Target, large ribosomal subunit protein uL29 from the Parcubacteria group: MKIKMTEIRTKEKPELDRILKDTREELRQLKTKAGAQDLKNVRAIRKLRLVVARVNTHMSELKTKLS

Starting binder, a nanobody (VHH): QVQLVETGGGLVQPGGSLRLSCTASGFTFSKYAMNWVRQAPGKGLEWLSGISGSGALTYYADSVKGRFTISRDNAKNTLYLQMNSLQPDDTAVYFCAKQEYGPILYIGYPENLAYWGQGTQVTVSS

All structures and outcomes below were computed, not measured, and may not reflect real binding. Numbering is sequential along each chain, not by an antibody scheme.

The site was mostly helical. The binder's CDR2 lay against target Arg18, Ile19 and Asp22, while CDR1 met Glu25 and Gln29. CDR3 crossed the target's acidic Asp22, Glu25 and Glu26 and reached its hydrophobic Ile3, Ala44 and Leu48.

## Variant 1

With G102Q, binding was expected to decrease relative to the starting design. Binder Gly102 had hydrogen-bonded to target Gln29 through its backbone, and the variant could not be placed reliably. Glycine may allow a close approach or loop shape that glutamine disfavors.

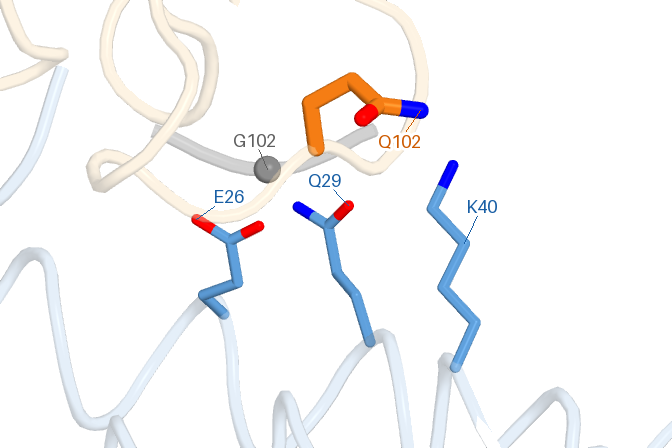
G102Q overlaid on the earlier pose, with the old residue gray, the new one orange, and target Glu26, Gln29 and Lys40 blue. Each close-up shows one of several predicted models, with close polar atoms joined by dashes; the description keeps to bonds found in a majority of the models.

## Variant 2

Y32L+P103Y+L105N was predicted to make the binder far less potent. Binder Tyr32 had rested on target Gln29, Pro103 on the acidic patch, and Leu105 on Glu26, Ala44 and Leu48. No dependable complex emerged. Crowding at 103 or a polar amide on hydrophobic surface could each have contributed.

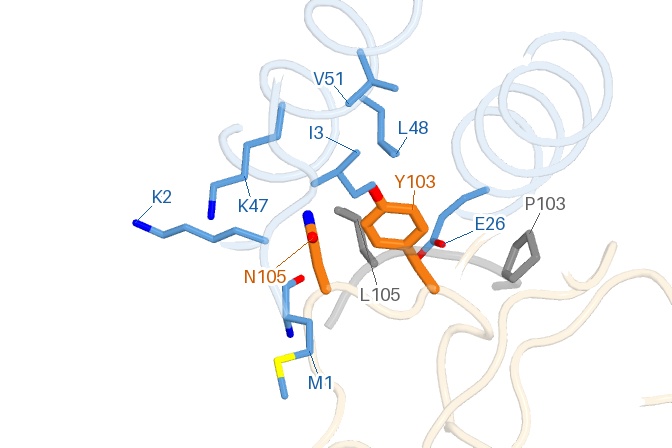
P103Y+L105N overlaid on the earlier pose, near target Glu26, Lys47 and Leu48.

## Variant 3

For L57S+I104A+Y109D, modelled binding got much worse. Binder Leu57 had covered target Ile3 and Ile19, Ile104 had also met Ile3, and Tyr109 had grazed Met1. The variant's placement was uncertain, plausibly because shortening two aliphatic side chains hollowed out a hydrophobic cluster.

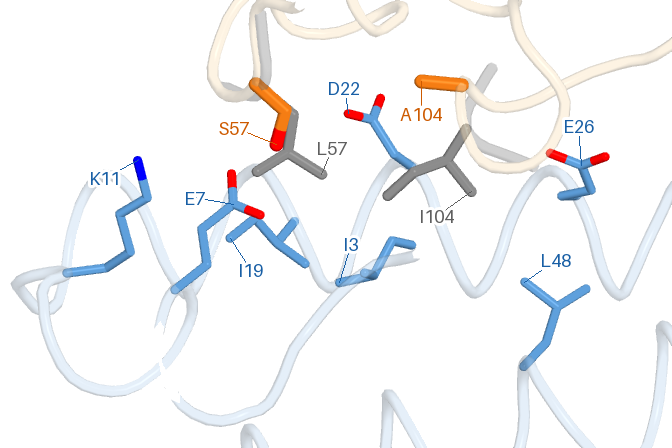
L57S+I104A overlaid on the earlier pose, near target Ile3, Ile19 and Asp22.

## Variant 4

The computed interaction of S52Y+Y59T lost considerable strength. Binder Ser52 had hydrogen-bonded to target Asp22, and Tyr59 had lain against Met1. With no trustworthy new geometry, excess bulk at 52 and lost aromatic packing at 59 both remained possible causes.

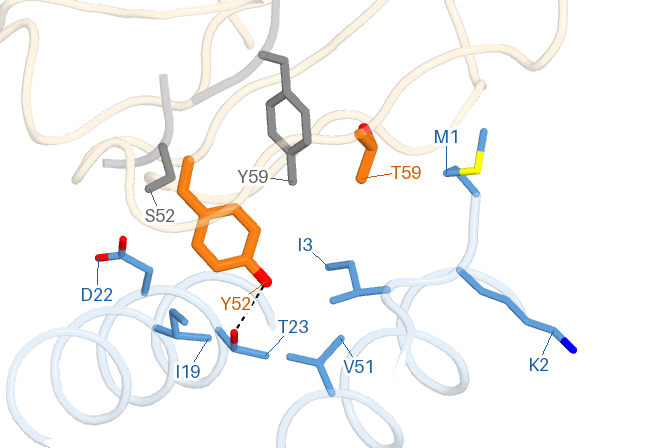
S52Y+Y59T near target Met1, Ile19 and Asp22.

## Variant 5

When S54Y was applied, binding was predicted to strengthen. Binder Ser54 had hydrogen-bonded to target Asp22 and the Arg18 backbone. Tyrosine gave up those side-chain bonds, kept the backbone bond to Asp22, and spread over Arg18, Lys21 and Asp22. The long aliphatic stems of arginine and lysine probably suited its ring.

Nearby, binder Gly53 gained a backbone bond to target Asp22, and Ala56 reached Lys11 and Glu15, although Ser52 lost its Asp22 bond. This variant became the working design.

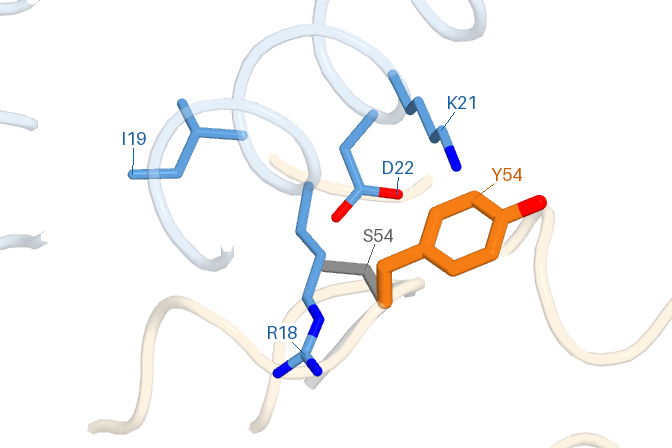
S54Y near target Arg18, Lys21 and Asp22.

## Variant 6

With Y32E+P103R+Y109F, binding was expected to fall sharply relative to the working design. Binder Tyr32 had brushed target Gln29, Pro103 had covered the acidic patch, and Tyr109 had met Met1. The new complex was too uncertain to separate the three effects.

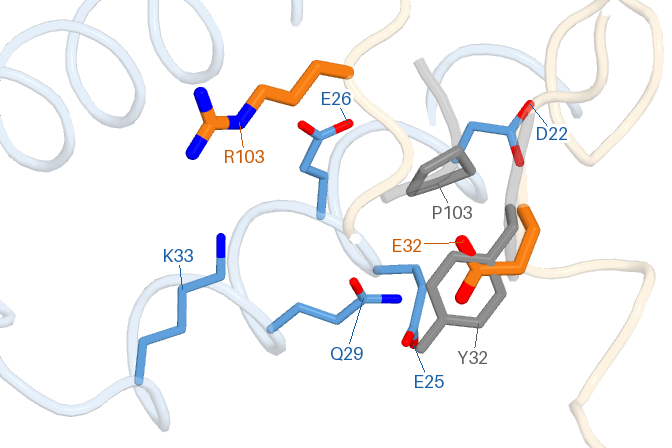
Y32E+P103R overlaid on the earlier pose, near target Glu25, Glu26 and Gln29.

## Variant 7

L57T+I104F+Y106F rendered the binder far less potent in the prediction. Binder Leu57 and Ile104 had shared target Ile3 and Ile19, while Tyr106 had hydrogen-bonded to Lys47. No reliable arrangement was found. The hydrophobic cluster may require particular shapes, though the loss of the hydroxyl at 106 could also have mattered.

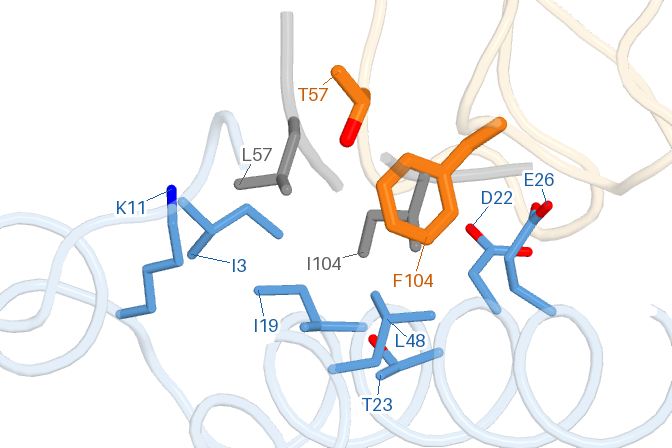
L57T+I104F near target Ile3, Ile19 and Asp22.

## Variant 8

For P103H+I104D, predicted binding got much worse. Both original binder residues had lain against target Asp22 and Glu26, and the variant had no well-defined placement. Aspartate at 104 would remove hydrophobic packing and put negative charge beside those carboxylates, a likely liability.

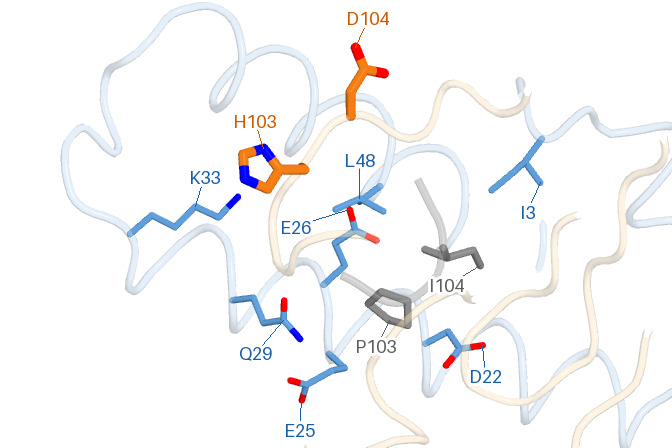
P103H+I104D overlaid on the earlier pose, near target Ile3, Asp22 and Glu26.

## Variant 9

The modelled interaction of Y106Q lost strength against the working design. The hydrogen bond from binder Tyr106 to target Lys47 disappeared, and glutamine found no lasting partner, perhaps for lack of reach. Binder Ile104 also traded packing against target Ile19 and Glu26 for Thr23. Recovery of the Ser52 bond to target Asp22 apparently did not compensate.

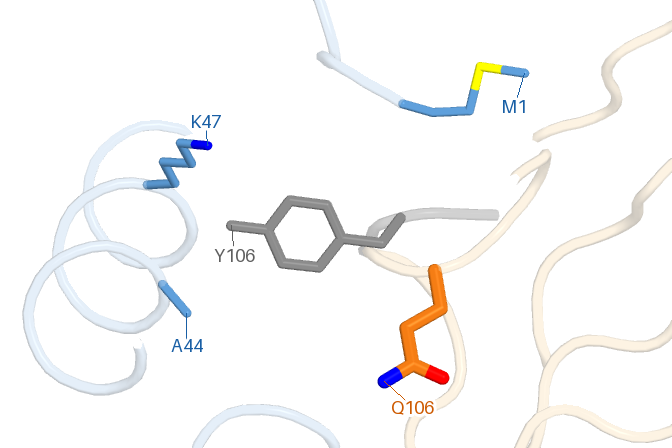
Y106Q near target Met1, Ala44 and Lys47.

## Variant 10

When P103R was applied alone, binding was expected to weaken greatly. Binder Pro103 had fitted against target Asp22, Glu25 and Glu26, yet arginine gave no credible complex despite its complementary charge. Space or loop shape probably mattered more than charge here. This substitution could also have sufficed for the loss in variant 6.

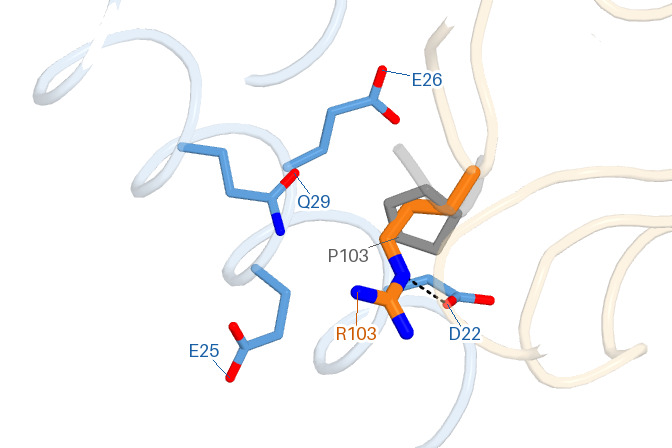
P103R near target Asp22, Glu25 and Glu26.

## Variant 11

With K31R+P103A+P110L, binding was expected to increase. Binder Arg31 kept lysine's contacts with target Glu25 and Gln29, and stayed near the like-charged Arg28. Ala103 covered less of the acidic patch than proline but added a backbone hydrogen bond to target Glu26, plausibly through the amide hydrogen that proline lacks. Position 110 made no persistent contact before or after.

Binder Ser52 also regained target Asp22 and Tyr101 reached Leu30, while Ile104 lost its packing against Glu26. All three substitutions entered the working design, with their separate contributions unknown.

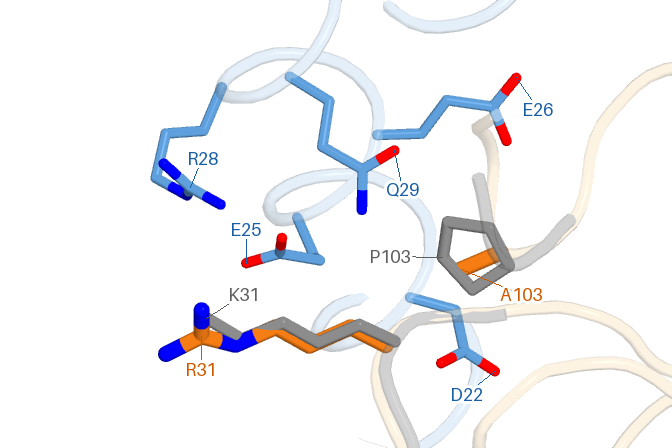
K31R+P103A near target Glu25, Glu26, Arg28 and Gln29.

## Variant 12

G53V+A103V+I104R was predicted to leave the binder far less potent. Binder Gly53 had made a backbone bond to target Asp22, as Ala103 and Ile104 had to Glu26. The variant's position was unresolved. Branched valines may have crowded these close approaches, and arginine may have fitted poorly against target Ile3 and Ile19.

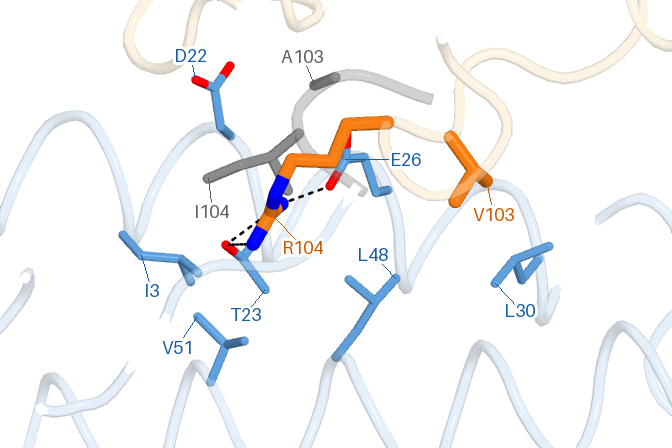
A103V+I104R near target Ile3, Asp22 and Glu26.

## Variant 13

For Y32T+S52R+A103K, computed binding got much worse. Binder Arg52 replaced serine's hydrogen bond to target Asp22 with a salt bridge and also bonded to Thr23. However, Thr32 lost target Gln29, and Lys103 kept its backbone bond to Glu26 but no longer rested on Asp22. Backbone bonds from binder Arg31 to target Gln29 and from Tyr54 to Asp22 also vanished. These losses may have outweighed the salt bridge and the other new contacts.

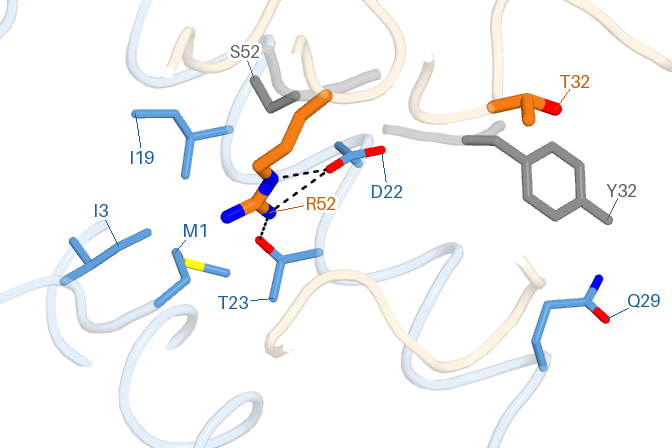
Y32T+S52R near target Asp22, Thr23 and Gln29.

## Variant 14

The predicted interaction of L57D+I107Y+Y109W lost a great deal of strength. Binder Leu57 had contacted target Ile3, Glu7 and Ile19, Ile107 had paired backbones with Met1, and Tyr109 had skimmed that methionine. No convincing complex formed. Aspartate seemed ill-suited to two isoleucines and a glutamate, but it was not tested alone.

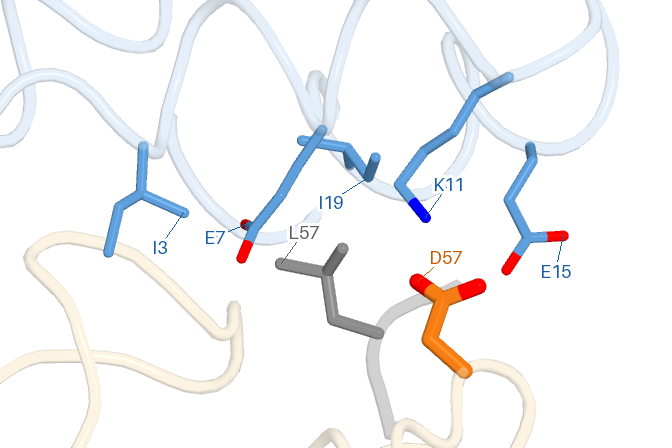
L57D near target Ile3, Glu7 and Ile19.

## Variant 15

When R31K+Y54S+A103P was applied, binding was expected to weaken. These reversions left only P110L. Binder Lys31 matched arginine's contacts, Ser54 recovered its hydrogen bonds but lost target Lys21, and Pro103 exchanged the Glu26 backbone bond for broader packing. The result supported keeping the three replaced residues as a group, since P110L alone did not reproduce the accumulated gain.

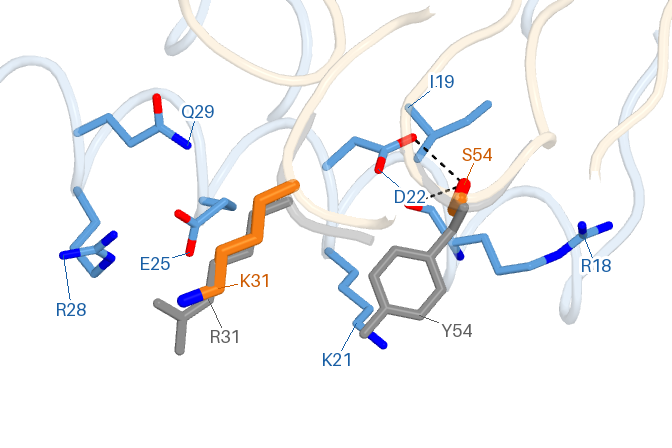
R31K+Y54S near target Arg18, Lys21, Asp22 and Glu25.

## Variant 16

With Q99P+Y106D, binding was expected to increase. Binder position 99 had no stable target contact in either form. Asp106 lost tyrosine's hydrogen bond to target Lys47 and only grazed that residue and Met1, so the contacts did not explain the gain. Aspartate might attract Lys47 at a distance, as the neutral glutamine of variant 9 could not, or proline might stiffen CDR3. Both substitutions were carried forward.

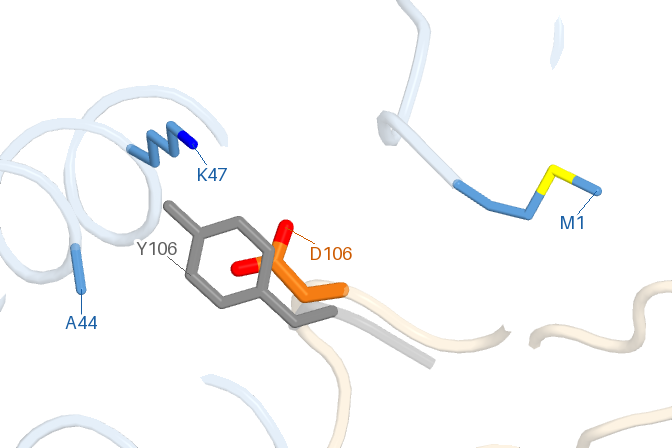
Y106D near target Met1, Ala44 and Lys47.

## Variant 17

Y32Q+Y101K+G102N was predicted to make the binder far less potent. Binder Tyr32 had lightly touched target Gln29, Tyr101 had lain on Leu30 and Lys33, and Gly102 had bonded to Gln29. The new geometry was unreliable. Lysine may have been repelled by target Lys33, and replacing Gly102 had already been unfavorable in variant 1.

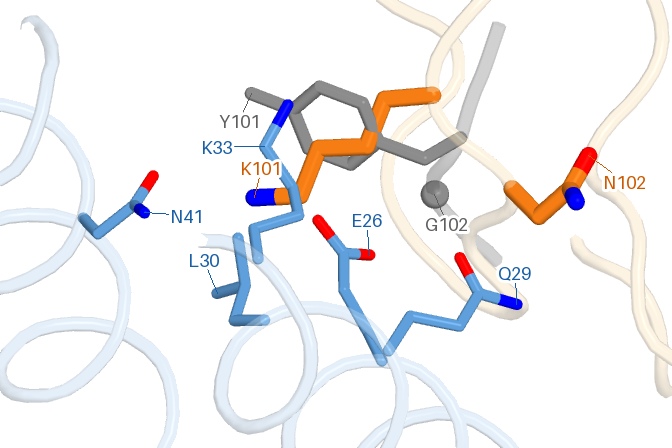
Y101K+G102N overlaid on the earlier pose, near target Gln29, Leu30 and Lys33.

## Final design and target preferences

Variant 16 was the best overall, carrying K31R+S54Y+Q99P+P103A+Y106D+P110L. Its predicted binding was far better than that of the starting design, with moderate confidence in the modelled interface.

Final sequence: QVQLVETGGGLVQPGGSLRLSCTASGFTFSRYAMNWVRQAPGKGLEWLSGISGYGALTYYADSVKGRFTISRDNAKNTLYLQMNSLQPDDTAVYFCAKPEYGAILDIGYLENLAYWGQGTQVTVSS

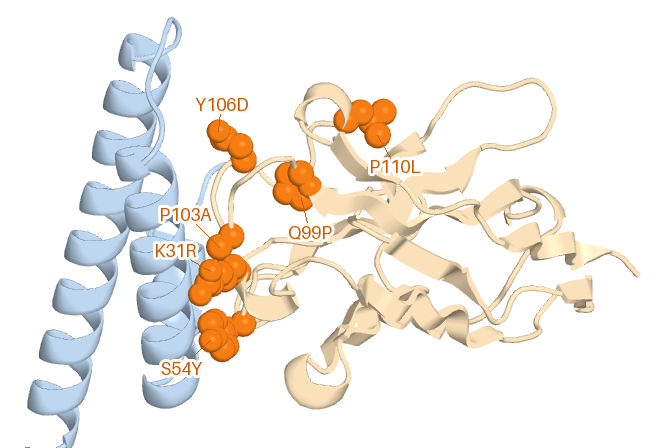
The final complex, with the target pale blue, the binder pale orange, and side chains that differ from the start as orange spheres.

The predictions favored a binder that met the target's acidic helix largely through backbone hydrogen bonds: positions 53 and 54 to Asp22, 103 through 105 to Glu26, and 31 and 102 to Gln29. Small residues suited this close approach, namely serine at 52, glycine at 53 and 102, and alanine at 103.

Around that center, they favored tyrosine at binder position 54 against target Arg18 and Lys21. The best design also kept aliphatic Leu57 and Ile104 on target Ile3 and Ile19, Leu105 on Ala44 and Leu48, and aromatic Tyr59 and Tyr101 on Met1 and Leu30, respectively. Aspartate at 106 was favored in combination with Pro99.

Single substitutions argued against glutamine at 102 or 106 and arginine at 103. Less directly, combined variants argued against bulk at 52 and 103, and against shortening or charging 57 and 104. Positive charge aimed at the acidic patch never accompanied a predicted gain when placed at 52, 103 or 104, where close fit appeared to matter more.